Engineer: The target is bacterial acyl carrier protein: MEPFERELLELICTTCNFDDVEMDKIDRHAPLIGPESPLGADSLDALEIAVTIQREYGVRMDSENTSRTVLQSLATLAQYVDSNRAH

The starting minibinder is: DDDDDDDDDDDDLRRILKRLIEIFVQAIESGQELDEEELRELYDELAGLDRSERKVAILQELIDLLLEMVESDDEEAIDRAIQYIGIAKDFL

In silico complex, binder last:
């Protein structure tokens, strides 16, 4: 797992109160949202994650199907946020 | 799972989210006025739920944004509401 992916996972777990997460065992390509997610995140968790990402990194998920693609997995989220945030 | 209150609260939160999506979409697509009284009733209903304050707060923030759309021409509130609704529709 890349360092930024871990940073985002820690932020998500803190924000959504996912307490029993083994960070090193999370598959970076597993579904981030839905019943197959190792986190068990639901649609309201997805909304909370998006709001948090906007607040922490200034990155928005507001164009055509962007949220579904971006929030597909930890890897897709990290790539999108890192590519779109101010460095 | 049999009498888990979390499942009942999730149903209430999901129902309210669907209603907020309907309200916003009707306003944007049809030019219908937002029903401020219904928005405030949903806000109060959220405050009475025995659920995680974080999910309740997110939905209450969405209602606040919708109310700001009614009360002012705040572009940032409209932008945030569009963002919230778009995400919610993708995962509902």
């Amino acid at each position: 797992m890349e360092p930024f992916e871990r940073e985002l996972l820690e932020l998500i777990c803190t924000t959504c109160n996912f307490d029993d997460v083994e960070m090193d065992k999370i598959d970076r390509h597993a579904p981030l949202i839905g019943p197959e997610s190792p986190l068990g995140a639901d649609s309201l968790d997805a909304l909370e994650i998006a709001v948090t990402i906007q607040r922490e990194y200034g990155v928005r998920m507001d164009s055509e199907n962007t949220s579904r693609t971006v929030l597909q997995s930890l890897a897709t989220l990290a790539q999108y946020v890192d590519s779109n945030r101010a460095h | 799972d049999d009498d888990d209150d979390d499942d009942d609260d999730d149903d209430d939160l999901r129902r309210i989210l669907k209603r907020l999506i309907e309200i916003f979409v009707q306003a944007i697509e049809s030019g219908q006025e937002l029903d401020e009284e219904e928005l405030r009733e949903l806000y109060d209903e959220l405050a009475g739920l025995d659920r995680s304050e974080r999910k309740v707060a997110i939905l209450q923030e969405l209602i606040d944004l919708l109310l700001e759309m009614v009360e002012s021409d705040d572009e940032e509130a409209i932008d945030r509401a569009i963002q919230y609704i778009g995400i919610a529709k993708d995962f509902l």

Analyst: All structures and binding outcomes here are computed predictions rather than measurements.

Engineer: What happens with L17P in helix 1, K55R in helix 3, and D90E and F91V in helix 4?

Analyst: A large predicted loss, with no reliable placement on the target. In the parent, binder Phe91 nestles among target Ile33, Ser43, Ala46, Ser67, Arg68 and Leu71, while binder Asp90 hydrogen-bonds to Ser67 and Arg68. Valine may underfill that pocket and proline may disrupt helix 1, but neither change is isolated.

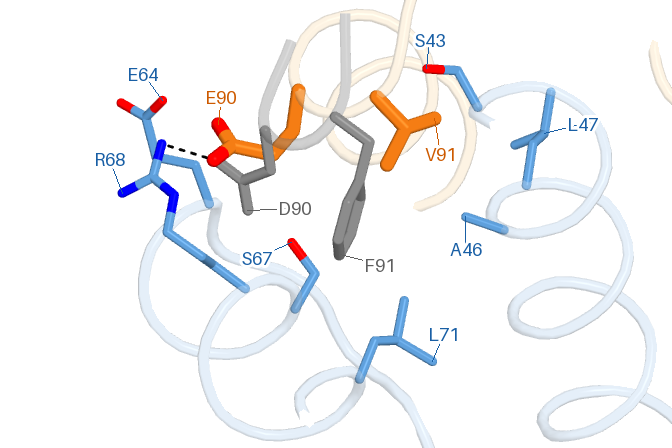
F91V and D90E are shown with old side chains in gray, new ones in orange, and target residues including Ala46, Arg68 and Leu71 in blue. Each close-up shows one of several predicted models, with close polar atoms joined by dashes; only those that persist from model to model count as bonds in the text.

Engineer: What about I58Q in helix 3, with D79Q, Q83H and I87W in helix 4?

Analyst: That variant comes out far behind in the prediction, and its binding geometry is uncertain. The parent's Ile58 and Ile87 together cover target Ala46, Leu47, Ala50 and Val51. Polar glutamine and bulky tryptophan may fit this nonpolar patch poorly. The charge pairing binder Asp79 with target Arg60 also goes.

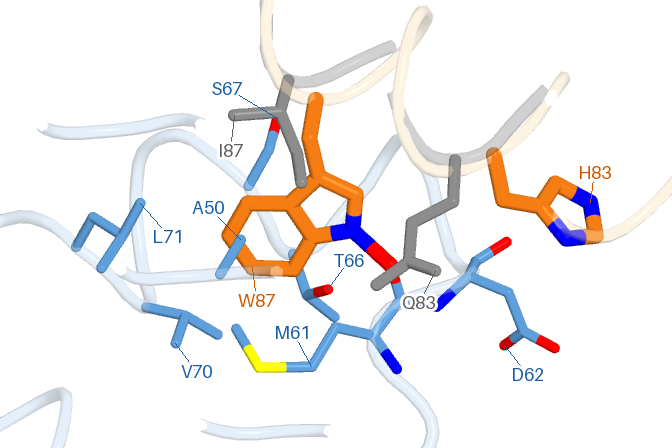
I87W and Q83H appear with target Ala50, Met61 and Ser67.

Engineer: And L17M, R54M, K55M and Y84F together?

Analyst: The predicted loss is large, leaving no dependable pose. On the parent's helix 3, Arg54 forms a salt bridge with target Glu48, and Lys55 with target Asp42 and Asp45. Methionine cannot supply those charges, which plausibly matters on this acidic surface, though the other changes may contribute.

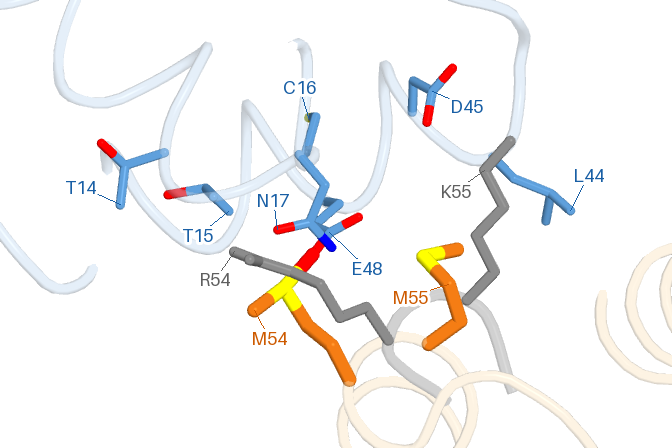
R54M and K55M are drawn with target Thr15, Asp45 and Glu48.

Engineer: How does Y84E, in helix 4, do alone?

Analyst: It gives a predicted gain and becomes the parent. Binder Tyr84 rests against target Leu47 and Val51, whereas glutamate only grazes those residues and target Gln54. The gain belongs to this change, but the contacts do not explain it.

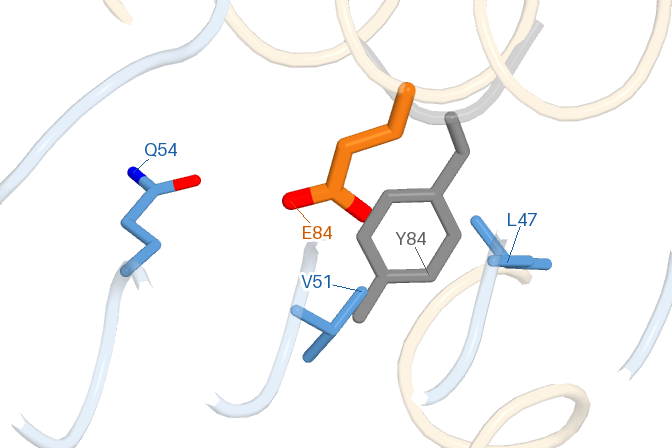
Y84E is shown beside target Leu47, Val51 and Gln54.

Engineer: What do Q83F and I87M do on that same helix?

Analyst: They come out behind in the prediction. In the current parent, Gln83 hydrogen-bonds to target Arg60 and the backbone of target Met61. Phenylalanine gives up those bonds to lie against target Ala50, Gln54 and Arg60. Binder Met87 keeps isoleucine's contacts with target Ala50 and Ser67 and adds Met61. The new packing may not repay the lost hydrogen bonds.

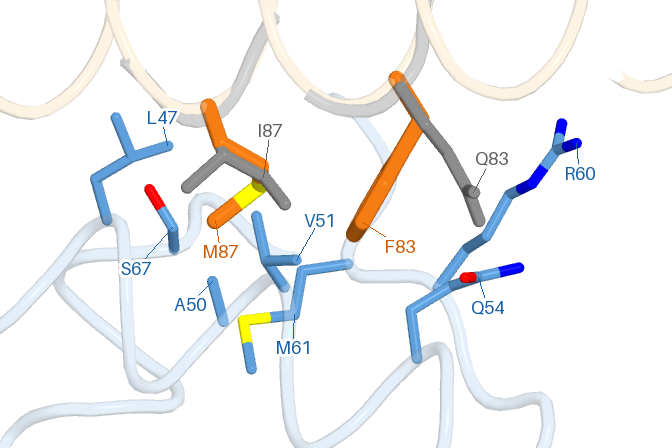
Q83F and I87M appear with target Ala50, Arg60 and Met61, with the old binder overlaid on the new pose.

Engineer: What about D10R in helix 1, I87V and N-terminal-to-tail changes D90N and L92M?

Analyst: A predicted gain, and all four carry forward. Binder Asp10 has no steady contact, but Arg10 forms salt bridges with target Asp42 and Asp45 and leans on Leu44, so positive charge seems suitable here. Binder Val87 sits against target Ala46 and Ala50, Asn90 adds a hydrogen bond to the target's Glu64 backbone, and Met92 settles against target Ser43. No single change can take the credit.

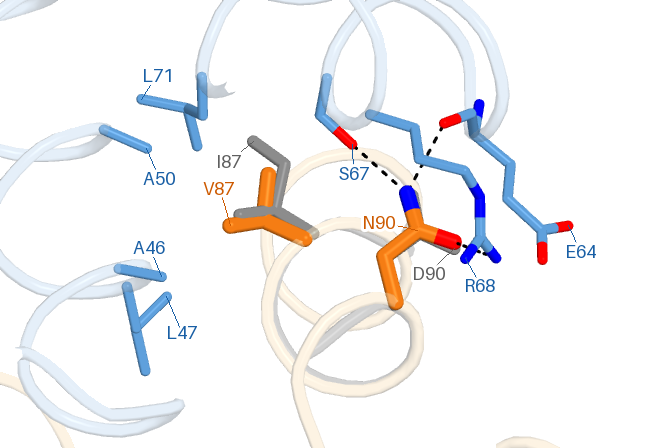
D90N and I87V are shown with target Ala46, Ala50, Glu64 and Arg68.

Engineer: How do E76A and F91L, both in helix 4, fare?

Analyst: They fall far behind in the prediction, without a trustworthy pose. Alanine removes the salt bridge from binder Glu76 to target Arg60. Leucine remains hydrophobic but lacks the broad ring of binder Phe91, so it may fill the pocket less well. Either change could be responsible.

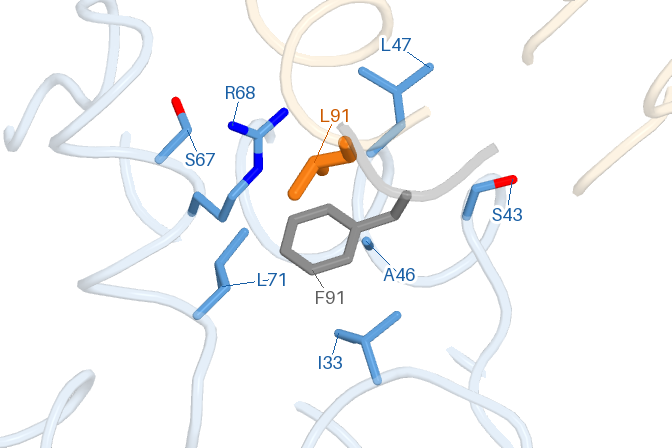
F91L is drawn among target Ile33, Ala46, Arg68 and Leu71.

Engineer: And E84Q with N90D?

Analyst: The prediction is about level, so the parent stays. Binder Gln84 keeps contact with target Leu47 but loses Val51. Binder Asp90 keeps the hydrogen bond to target Ser67 but loses those to Glu64 and Arg68. Those contacts appear dispensable in this combination.

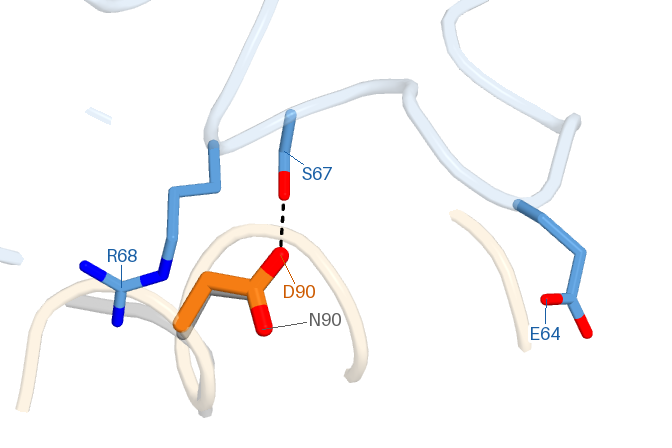
N90D appears with target Glu64, Ser67 and Arg68.

Engineer: What if N90D comes with I58M instead?

Analyst: This pair comes out ahead in the prediction and makes the new parent. Binder Met58 lies against target Leu47 and Glu48, dropping isoleucine's contact with Val51. Binder Asp90 now forms a salt bridge with target Arg68. A more flexible side chain at 58 may help, as may that bridge, but their effects are not separated.

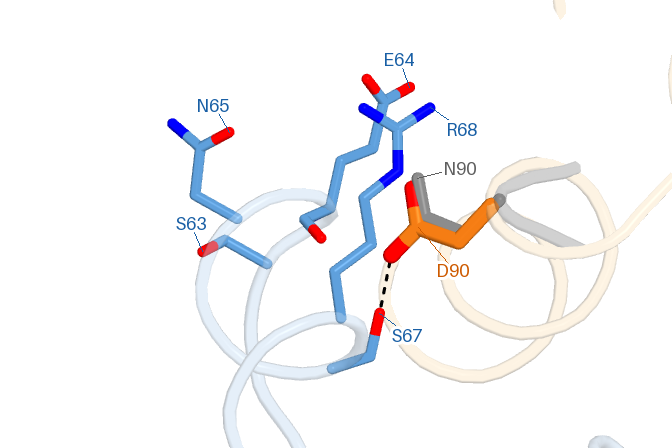
N90D is shown with target Glu64, Asn65, Ser67 and Arg68.

Engineer: What about R14F and E29D in helix 1, with E76K and R80Q in helix 4?

Analyst: There is little predicted difference, and none is kept. Binder Phe14 still touches target Asp42 and Leu44 but loses arginine's salt bridge to Asp42, and binder Lys76 loses the bridge to target Arg60. Binder Gln80 gains a hydrogen bond to target Gln54, which may compensate. Position 29 has no steady contact either way.

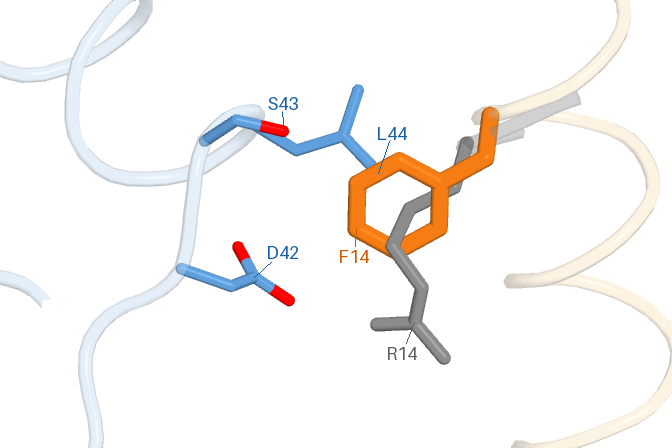
R14F is drawn beside target Asp42, Ser43 and Leu44.

Engineer: And L13R in helix 1, with R80M?

Analyst: That brings a large predicted loss. Binder Leu13 rests on target Leu44, while neither new side chain holds a steady contact. Salt bridges also vanish between binder Arg10 and target Asp45, and between binder Glu76 and target Arg60. Since the parent's Arg80 only brushes the target, losing the hydrophobic leucine seems the likelier cause.

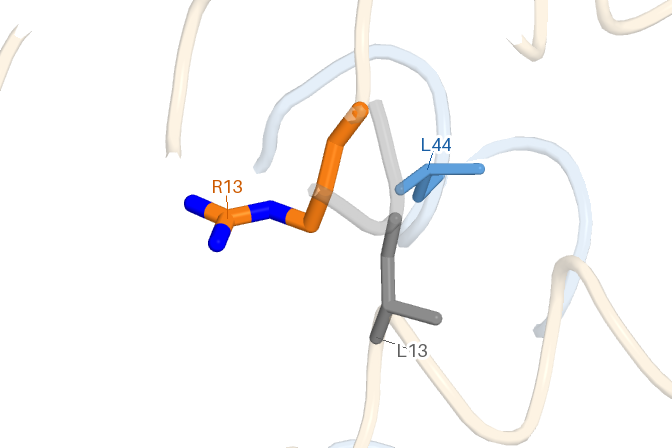
L13R appears with target Leu44.

Engineer: What does Q83E do by itself?

Analyst: It roughly ties with the parent in the prediction and is not kept. Binder Gln83 already touches target Arg60, and glutamate adds a salt bridge to it. The cost of taking water away from the charges may offset their attraction.

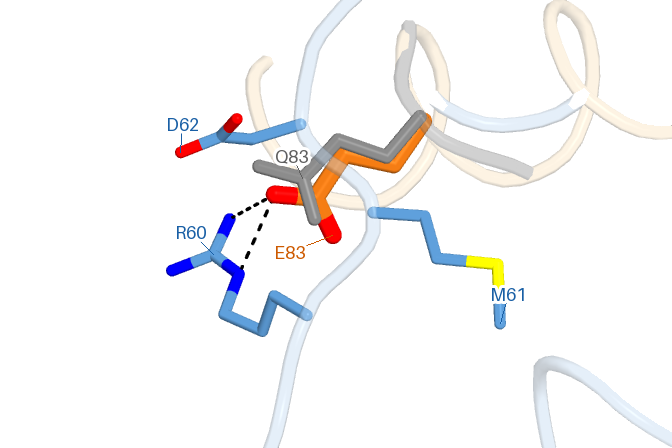
Q83E is shown with target Arg60, Met61 and Asp62.

Engineer: How about E76N and F91S?

Analyst: The result is a predicted loss. Of the whole pocket around binder Phe91, small polar serine reaches only target Ser43. Binder Asn76 also loses the bridge to target Arg60. The E76K variant gives up that bridge and stays level, which points toward the missing ring as the larger problem.

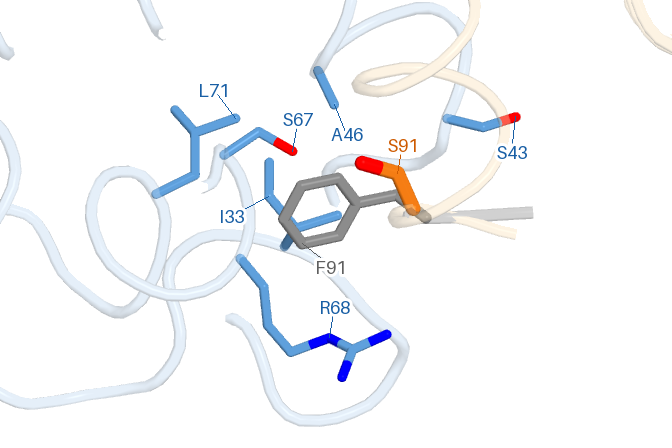
F91S is drawn among target Ile33, Ser43, Ala46 and Leu71.

Engineer: What comes of R54T, K55N, R80W and D90Q?

Analyst: The variant ends up far behind in the prediction and cannot be placed reliably. It removes the charges that pair binder Lys55 with target Asp45 and Glu48, and binder Asp90 with target Arg68. It also replaces binder Arg54, which hydrogen-bonds to the target's Thr15 backbone. Weaker charge pairing is one possible cause, and tryptophan's bulk is another.

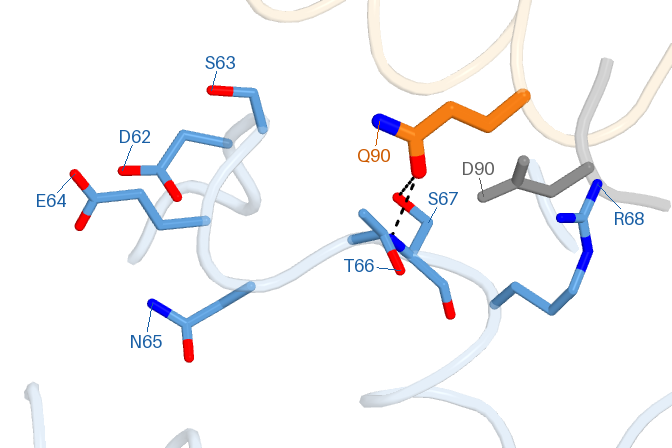
D90Q appears with target Glu64, Ser67 and Arg68.

Engineer: And E29A and E76A, with L59N and L62M in helix 3?

Analyst: A large predicted loss, with the bound arrangement unresolved. Binder Leu59 and Leu62 only skim target Leu47, with Leu59 also near target Leu44, so their contacts explain little. They may support the binder's own fold, which asparagine could upset. The bridge from binder Glu76 to target Arg60 is removed too.

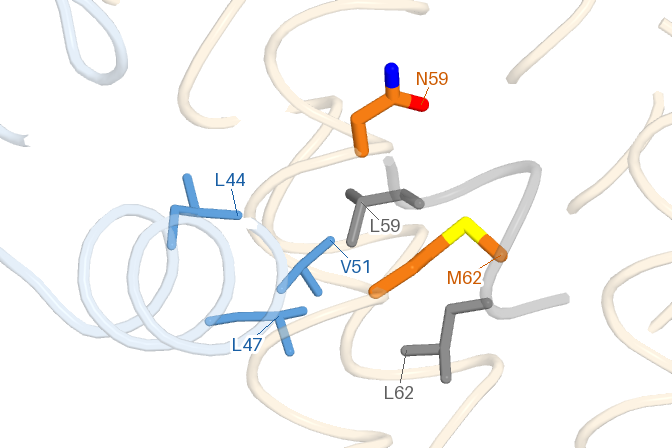
L59N and L62M are shown with target Leu44, Leu47 and Val51, with the variant overlaid on the parent's pose.

Engineer: What about R14Q, R54S, Q83E and D90N?

Analyst: Together they come out ahead in the prediction, and all are kept. Binder Gln14 trades a salt bridge for hydrogen bonds to target Asp42 and Ser43. Binder Ser54 hydrogen-bonds to target Glu48 in place of the Thr15 backbone. Binder Glu83 pairs with target Arg60, despite lying near negatively charged target Asp62, and binder Asn90 hydrogen-bonds to target Ser67 and Arg68. Q83E alone is level, so the gain probably involves the other changes or the combination.

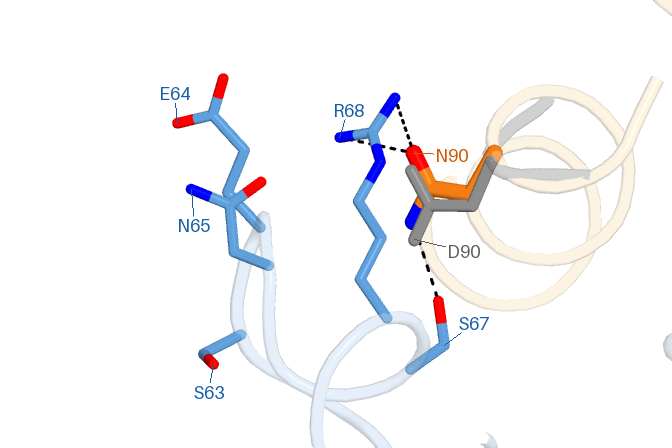
D90N is drawn with target Glu64, Ser67 and Arg68.

Engineer: Which design is best overall?

Analyst: That last variant, which is far ahead of the start in the prediction and has a confidently modelled interface. It carries D10R, R14Q, R54S, I58M, Q83E, Y84E, I87V, D90N and L92M.

Its sequence is: DDDDDDDDDRDDLQRILKRLIEIFVQAIESGQELDEEELRELYDELAGLDRSESKVAMLQELIDLLLEMVESDDEEAIDRAIEEIGVAKNFM

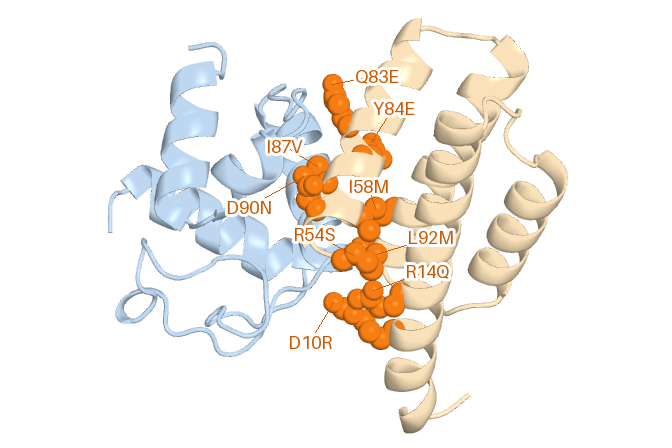
The final complex is shown with the target in pale blue, the binder in pale orange, and side chains that differ from the start as orange spheres.

Engineer: So what does this target want from a binder?

Analyst: The predictions favor a hydrophobic center with polar partners around it. Keep an aromatic ring at binder position 91 for the pocket lined by target Ile33, Ala46 and Leu71. Every variant replacing that phenylalanine loses, though always alongside other changes. Binder Leu13, Met58 and Val87 provide nonpolar cover for target Leu44, Leu47 and Ala50, respectively.

Around that center, the predictions favor positive binder residues Arg10 and Lys55 facing the acidic stretch of target Asp42, Asp45 and Glu48, while neutral hydrogen-bonding groups suffice at 14 and 54. Binder Glu61 meets target Arg55, and binder Glu76 and Glu83 meet target Arg60, although an extra salt bridge need not help. Position 90 accepts asparagine or aspartate beside target Ser67 and Arg68, and glutamate is favored over tyrosine at 84.

The warnings come from combined changes, so they are less certain. On the binder, the predictions favor avoiding proline within helix 1, a charge at 13, polar residues at 58 or 59, extra bulk at 87, loss of the charge at 55, and a smaller side chain at 91.